Mutational analysis of a minibinder against adenylyl-sulfate kinase

The target was adenylyl-sulfate kinase from Candidatus Lloydbacteria.

Target sequence: MGTVLWLTGLSGSGKTALAEALKKTYEAKGKRVYILDGDAVRQKDARPLGFSREDIRENNRRIALLAKEKKNEHDLIFIPVIAPFAEDRMRSREIIGNSFFEVFVDCPLAECVKRDVKGLYRAALAGNRTPLIGMDGSEVPYEMPTFPDMRVNTGRLTLEESALLVSKFLEKHAIV

Starting binder sequence: SHDERVVRTQLQFADILRRAGFSPEEIKDIIREVAEEEGYEEQLDEFYRQYDELEEERRRRRR

A model of the two together, with the target as the first chain:
């Protein structure tokens, strides 16, 4: 029965890069690792989900159910997902059950915006056309985790430092 | 031209950063950092010139 890390945080916080770094680390150690891609889950059914409150709730529920299934075949499941509503994170923990850890990928909004914009700018310089959507600091409905199992400050730490801290957490608190 | 395209891209992203609340100093640092990483530093002098002109015009209009 595998361990699930629910990596919650703002867009641009480094959740996906962190998950991929951890996957590489643990696969090199011979562990079976699965990364749950929320976009793939959103598009899987005949009725794809959008971004309404109800769609966010259903997407998080679908991810949690799939994670519960994947625990049978993997040692580690990393779920990089914004999951902005505390209720949805709590419900996901209830669905997944034991060996679930909520990891708050904590990056200040300004730094997250900077990282997102730098990525789009880099792509545009290379000639890849991307839509320039207004990144004007629009209100983001993100309910900060009050009691995450772990907080990792990706706004201050490098990717390598962040991955090392999460690895230490896993070695101390989880069966990997 | 290629140079004109690069400077236009730099100005577009500078405007995105400005609307997100970054200071002119922060904006110049971010534009420079990526340009240097990706090999577009030769266009930076023209970017700075045009960016400074745009910022000066904004200050005049808001007075």

All structures and outcomes described here were predicted computationally, and none was measured in an experiment.

1. The first candidate combined F13L, A20E, F22W and I30F. In the starting binder, F13 on helix 1 lay against target V117, L120, Y121 and A124, while A20 grazed target V113. Loop residue F22 met target V113 and K114, and I30 on helix 2 met target K114 and K118. The set was predicted to be strongly deleterious. No reliable binding arrangement emerged, and the loss could not be assigned to any one mutation.

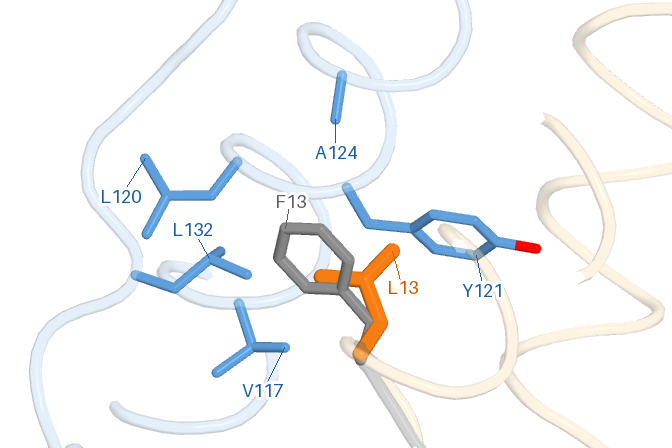
F13L near target V117, L120, Y121, A124 and L132, with the candidate superposed on the earlier pose (old side chain gray, new orange, target residues blue). Dashes in these pictures mark polar contacts in a single prediction; the text counts only contacts that most of the models share.

2. T9G removed a helix 1 side chain that rested on target Y121, A124 and L125. Predicted affinity was higher, and this became the best design so far. The glycine only brushed A124 and L125, and the binder shifted. Its Q10 gained a hydrogen bond to target Y121, and R19 and A20 reached target M135 and L109, respectively, although I16 and L17 left target V117 and F13 left A124. Removing the branched threonine probably let the helix settle more favorably.

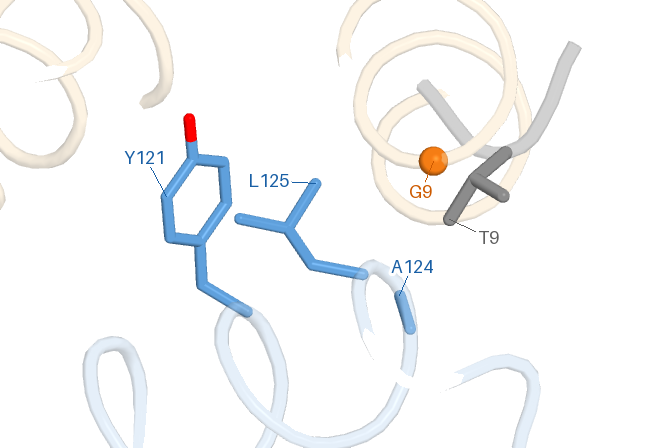
T9G beside target Y121, A124 and L125.

3. F13H, F22D and E38H were introduced together. Binder F13 contacted target V117, L120 and Y121, and F22 contacted target A110, V113 and K114. On helix 2, E38 leaned on target Y121 and formed a salt bridge with R122. The candidate was predicted to bind far more weakly and lacked a credible pose. Placing polar groups on largely hydrophobic surfaces and removing a charge pair could each have contributed.

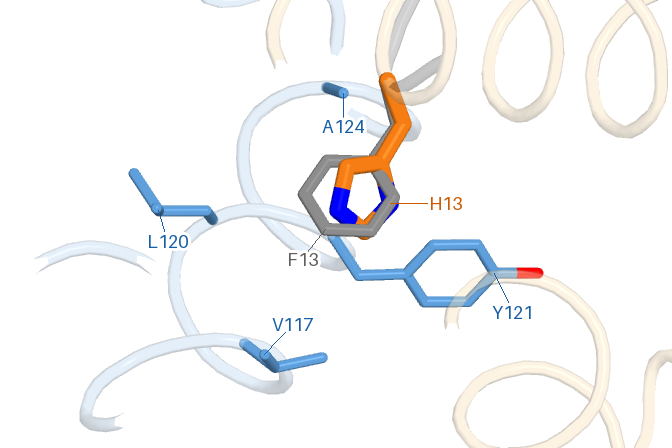
F13H near target V117, L120, Y121 and A124, overlaid on the earlier pose.

4. The next candidate carried G9A, F22Y, E38R and Y40W. Binder G9 lay lightly against target A124 and L125, and Y40 on helix 3 covered target Y121 and L125, while F22 and E38 sat as before. Predicted affinity was much lower, with no dependable pose. Arginine at 38 would have faced the like charge of target R122, though added bulk at the other positions may also have mattered.

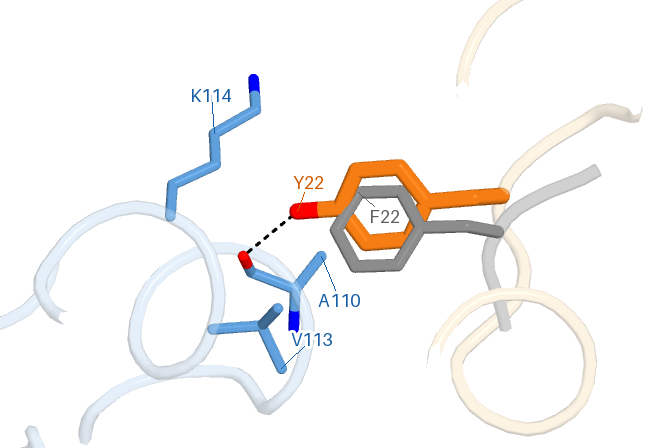
F22Y with target A110, V113 and K114.

5. R19F, E38R and Y40L replaced binder R19, which touched target M135 and shared a backbone hydrogen bond with D136, along with the E38 and Y40 that flanked target Y121. This combination was also predicted to be highly deleterious, and its placement was uncertain. It shared the charge reversal at 38 with the previous candidate, a plausible but unisolated cause.

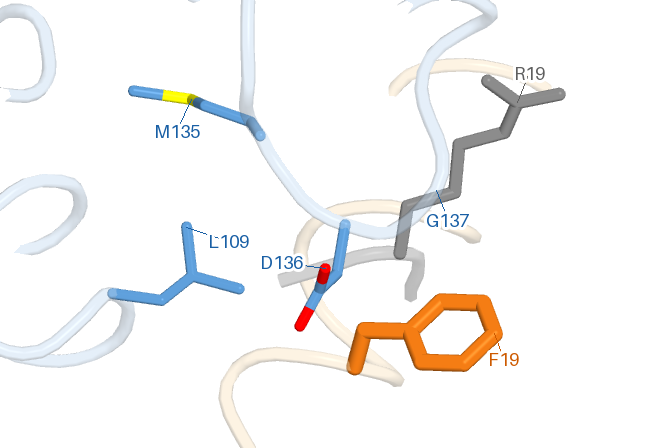
R19F near target L109, M135, D136 and G137.

6. A20V, E37D and E38K altered a binder alanine resting on target L109 and the helix 2 glutamates paired with target K118 and R122, respectively. Binding was predicted to be much weaker, and no trustworthy complex was obtained. Shortening one acidic side chain and reversing the charge of the other probably suited this basic patch poorly.

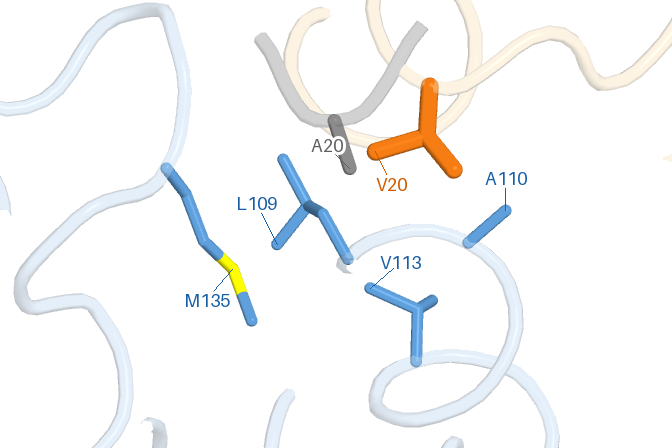
A20V among target L109, A110, V113 and M135.

7. R19I, F22M and I30V changed the binder's contacts with target M135 and D136, with A110 to K114, and with V117, respectively. Predicted affinity was lower. Binder I19 lay against target L109 and D136 without the earlier hydrogen bond, M22 made no persistent contact, and V30 scarcely reached V117. Binder D15 also came close to the like-charged target D136. Looser packing and this repulsion may together explain the decline.

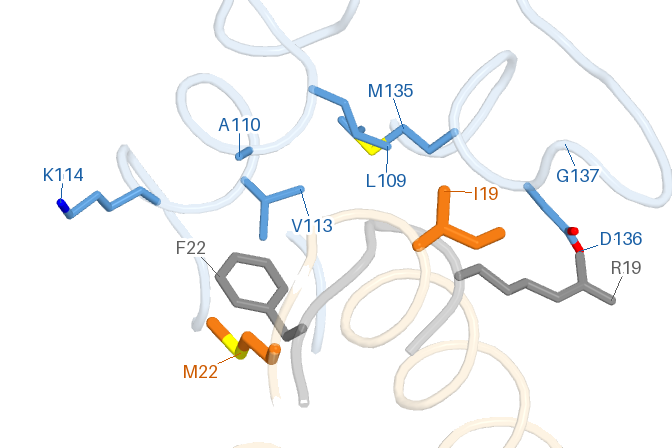
R19I and F22M with target L109, A110, V113, K114 and M135 to G137.

8. F13E, F22Y, E37M and E38L modified both binder phenylalanines on the target's V113 to Y121 surface and both glutamates facing target K118 and R122. The model predicted a large loss of affinity and gave no convincing pose. The mutations put a charge on a hydrophobic patch while removing the acidic partners of a basic one, either of which could have been costly.

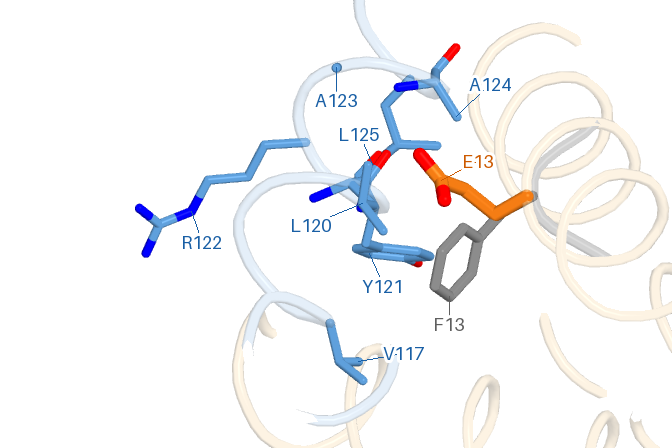
F13E near target V117 and L120 to L125, superposed on the earlier pose.

9. D15N, V34F and D45P were examined together. Binder D15 on helix 1 and D45 on helix 3 had no lasting target contacts, whereas V34 on helix 2 sat against target V117, K118 and Y121. The candidate was predicted to bind much more tightly and became the best design so far. Binder N15 formed hydrogen bonds to target D136, including its backbone, F34 kept the valine's partners, and P45 remained out of contact. Binder R19 gained a hydrogen bond to the target M135 backbone and A20 reached A110 and V113, while Q10 left Y121. An amide probably suited the acidic D136 better than a carboxylate, and the larger ring may have filled its site more fully, but these effects were not separated.

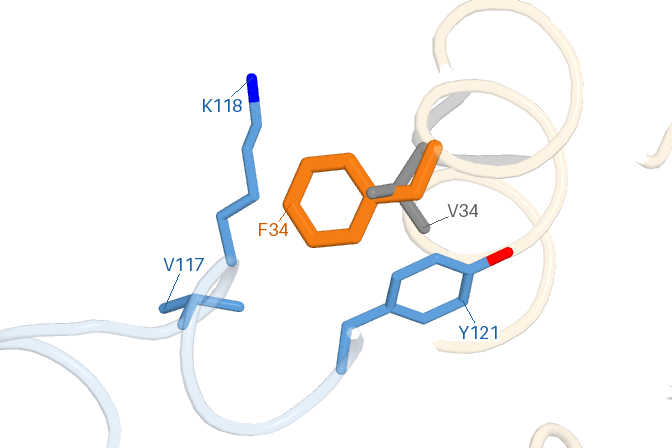
V34F against target V117, K118 and Y121, with the old binder laid onto the new pose.

10. E38D alone shortened the binder glutamate that lay on target Y121 and paired with R122. The change was predicted to be strongly deleterious. The aspartate formed salt bridges with both target K118 and R122 but no longer rested on Y121, and binder A20 and F22 lost contact with target L109 and K114, respectively. Negative charge thus seemed insufficient, and the extra methylene of glutamate may have allowed packing and charge pairing at once.

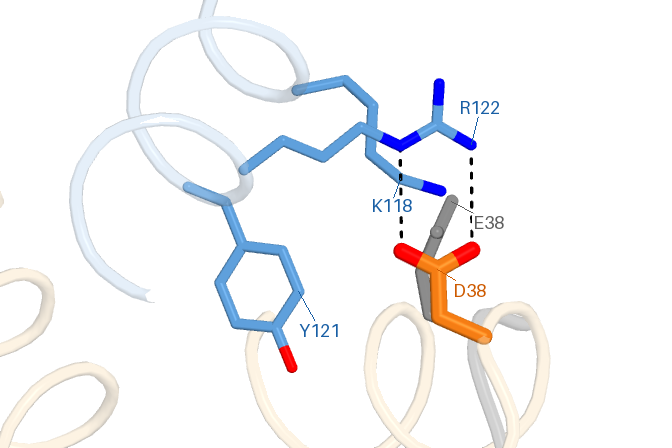
E38D beside target K118, Y121 and R122.

11. F13M, another single mutation, replaced the binder ring seated on target V117, L120 and Y121. Predicted affinity fell sharply, and no reliable pose remained. Methionine is hydrophobic but flexible, suggesting that this site needed a broad, rigid, nonpolar ring. The earlier candidates with leucine, histidine or glutamate here were consistent with that reading.

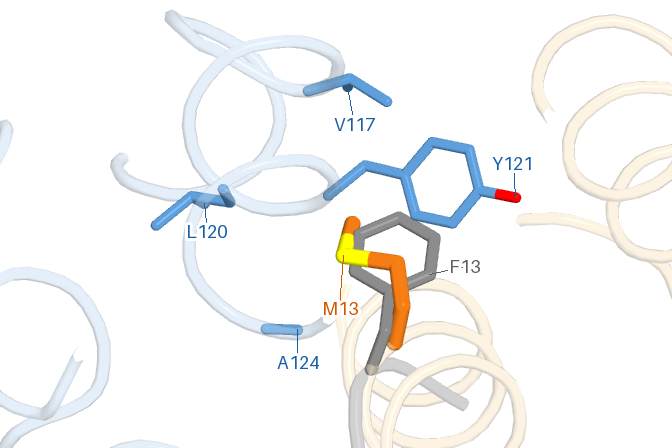
F13M with target V117, L120, Y121 and A124.

12. E38K reversed the charge of the binder residue adjoining target Y121 and R122, this time without accompanying mutations. The candidate was predicted to bind far more weakly. The lysine lay near the positive R122 and no longer contacted Y121, although binder I16 gained a contact with target D136. Repulsion in place of a salt bridge was the likely cause, together with the lost packing also seen for aspartate.

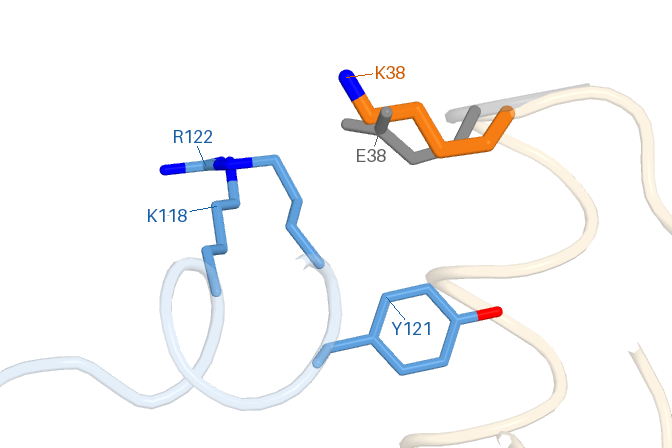
E38K beside target K118, Y121 and R122.

13. N15H, R19H, F22D and Y40I came next. Binder N15 and R19 were hydrogen-bonded to the target's M135 and D136 loop, F22 touched target K114, and Y40 touched target L125. Predicted affinity was far lower. The histidines at 15 and 19 merely rested against target G137 and D136, respectively, D22 had no stable partner, and I40 only skimmed target Y121 and L125. Losing the loop hydrogen bonds probably mattered, though contacts thinned elsewhere too.

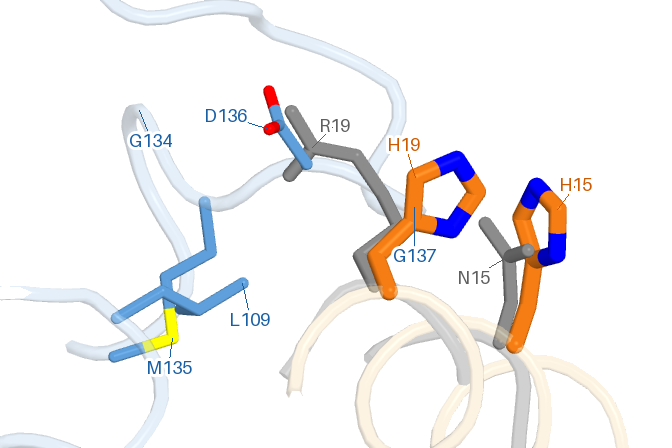
R19H and N15H near target L109 and G134 to G137.

14. R5E reversed a charge early in helix 1, where the binder arginine only grazed target L125. The mutation was predicted to be roughly neutral and was not retained. E5 made no sustained contact. Elsewhere, binder R8 gained a hydrogen bond to the target A124 backbone and Q12 met target L132, while F22 left target K114. Position 5 appeared too peripheral for its charge to matter much.

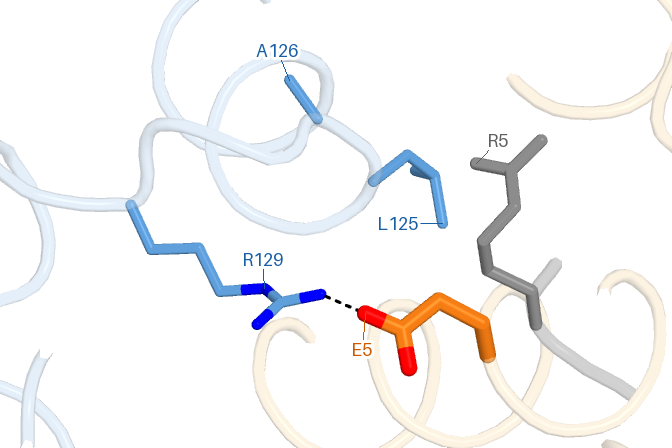
R5E near target L125, A126 and R129.

15. G9A, R19K, I30A and A35G were combined. Binder R19 was hydrogen-bonded to the backbone of target M135 and D136. The others made only glancing contacts, G9 with target A124 and L125, I30 with V117, and A35 with Y121. The set was predicted to be severely deleterious and yielded no credible pose. Lysine may have failed to reproduce arginine's hydrogen bonds, but crowding at 9 or destabilization of helix 2 was also possible.

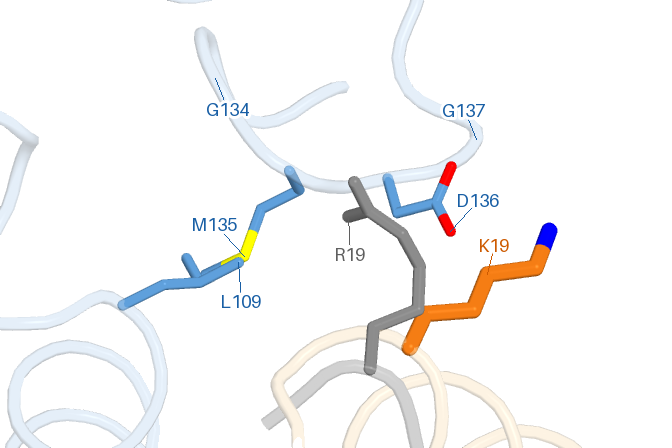
R19K near target L109 and G134 to G137.

16. R5Q, Q12L, Y40H and Y48F spanned helices 1 and 3. Binder R5 brushed target L125, Q12 brushed target A124, L132 and D136, Y40 rested on L125, and Y48 had no regular contact. Predicted affinity was higher, and the mutations were retained. Binder L12 nestled against target R129, L132 and D136, while H40 hydrogen-bonded to target Y121 and lay against it and L125. Binder Q10 regained its hydrogen bond to Y121 and, with V6, contacted L125. Because Q5 and F48 made no steady contact, L12 and H40 were the likelier contributors, although neither was isolated.

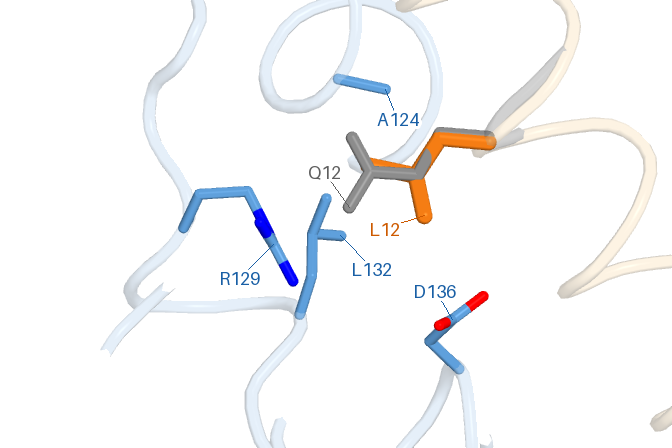
Q12L with target A124, R129, L132 and D136.

The best design overall carried R5Q, T9G, Q12L, D15N, V34F, Y40H, D45P and Y48F. It had a confidently modelled interface and was predicted to bind far more tightly than the starting binder.

Final binder sequence: SHDEQVVRGQLLFANILRRAGFSPEEIKDIIREFAEEEGHEEQLPEFFRQYDELEEERRRRRR

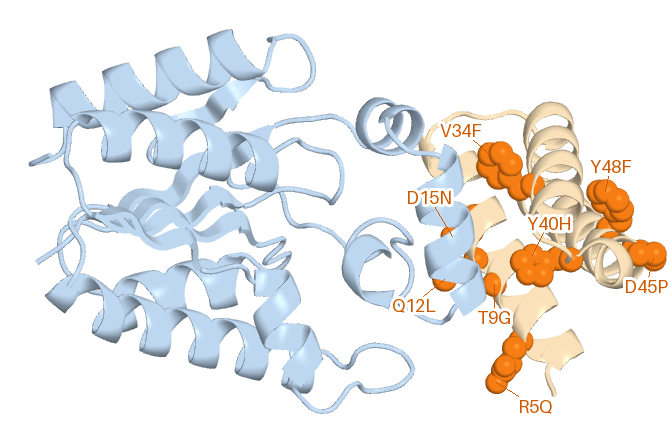
The final complex, with the target pale blue, the binder pale orange and side chains that differ from the start shown as orange spheres.

The predictions favored a binder that covered target V117, L120 and Y121 with phenylalanine at 13 and paired target R122 with a glutamate at 38 long enough to lie on Y121 as well. Glycine was preferred to threonine at binder position 9. These preferences had the firmest support, since each rested on single mutations.

Evidence from combined mutations and modelled contacts further favored phenylalanine at binder position 34, glutamate at 37 opposite target K118, and hydrogen-bonding glutamine and histidine at 10 and 40 around target Y121. The target's M135 and D136 loop was best served by asparagine at 15 and arginine at 19, with leucine at 12 and isoleucine at 16 against nearby L132. A small alanine at 20 fitted against target L109, A110 and V113.

The predictions argued against replacing the ring at 13, shortening the side chain or reversing the charge at 38, and probably against placing an acid near target D136 or giving up the hydrogen bonds to that loop.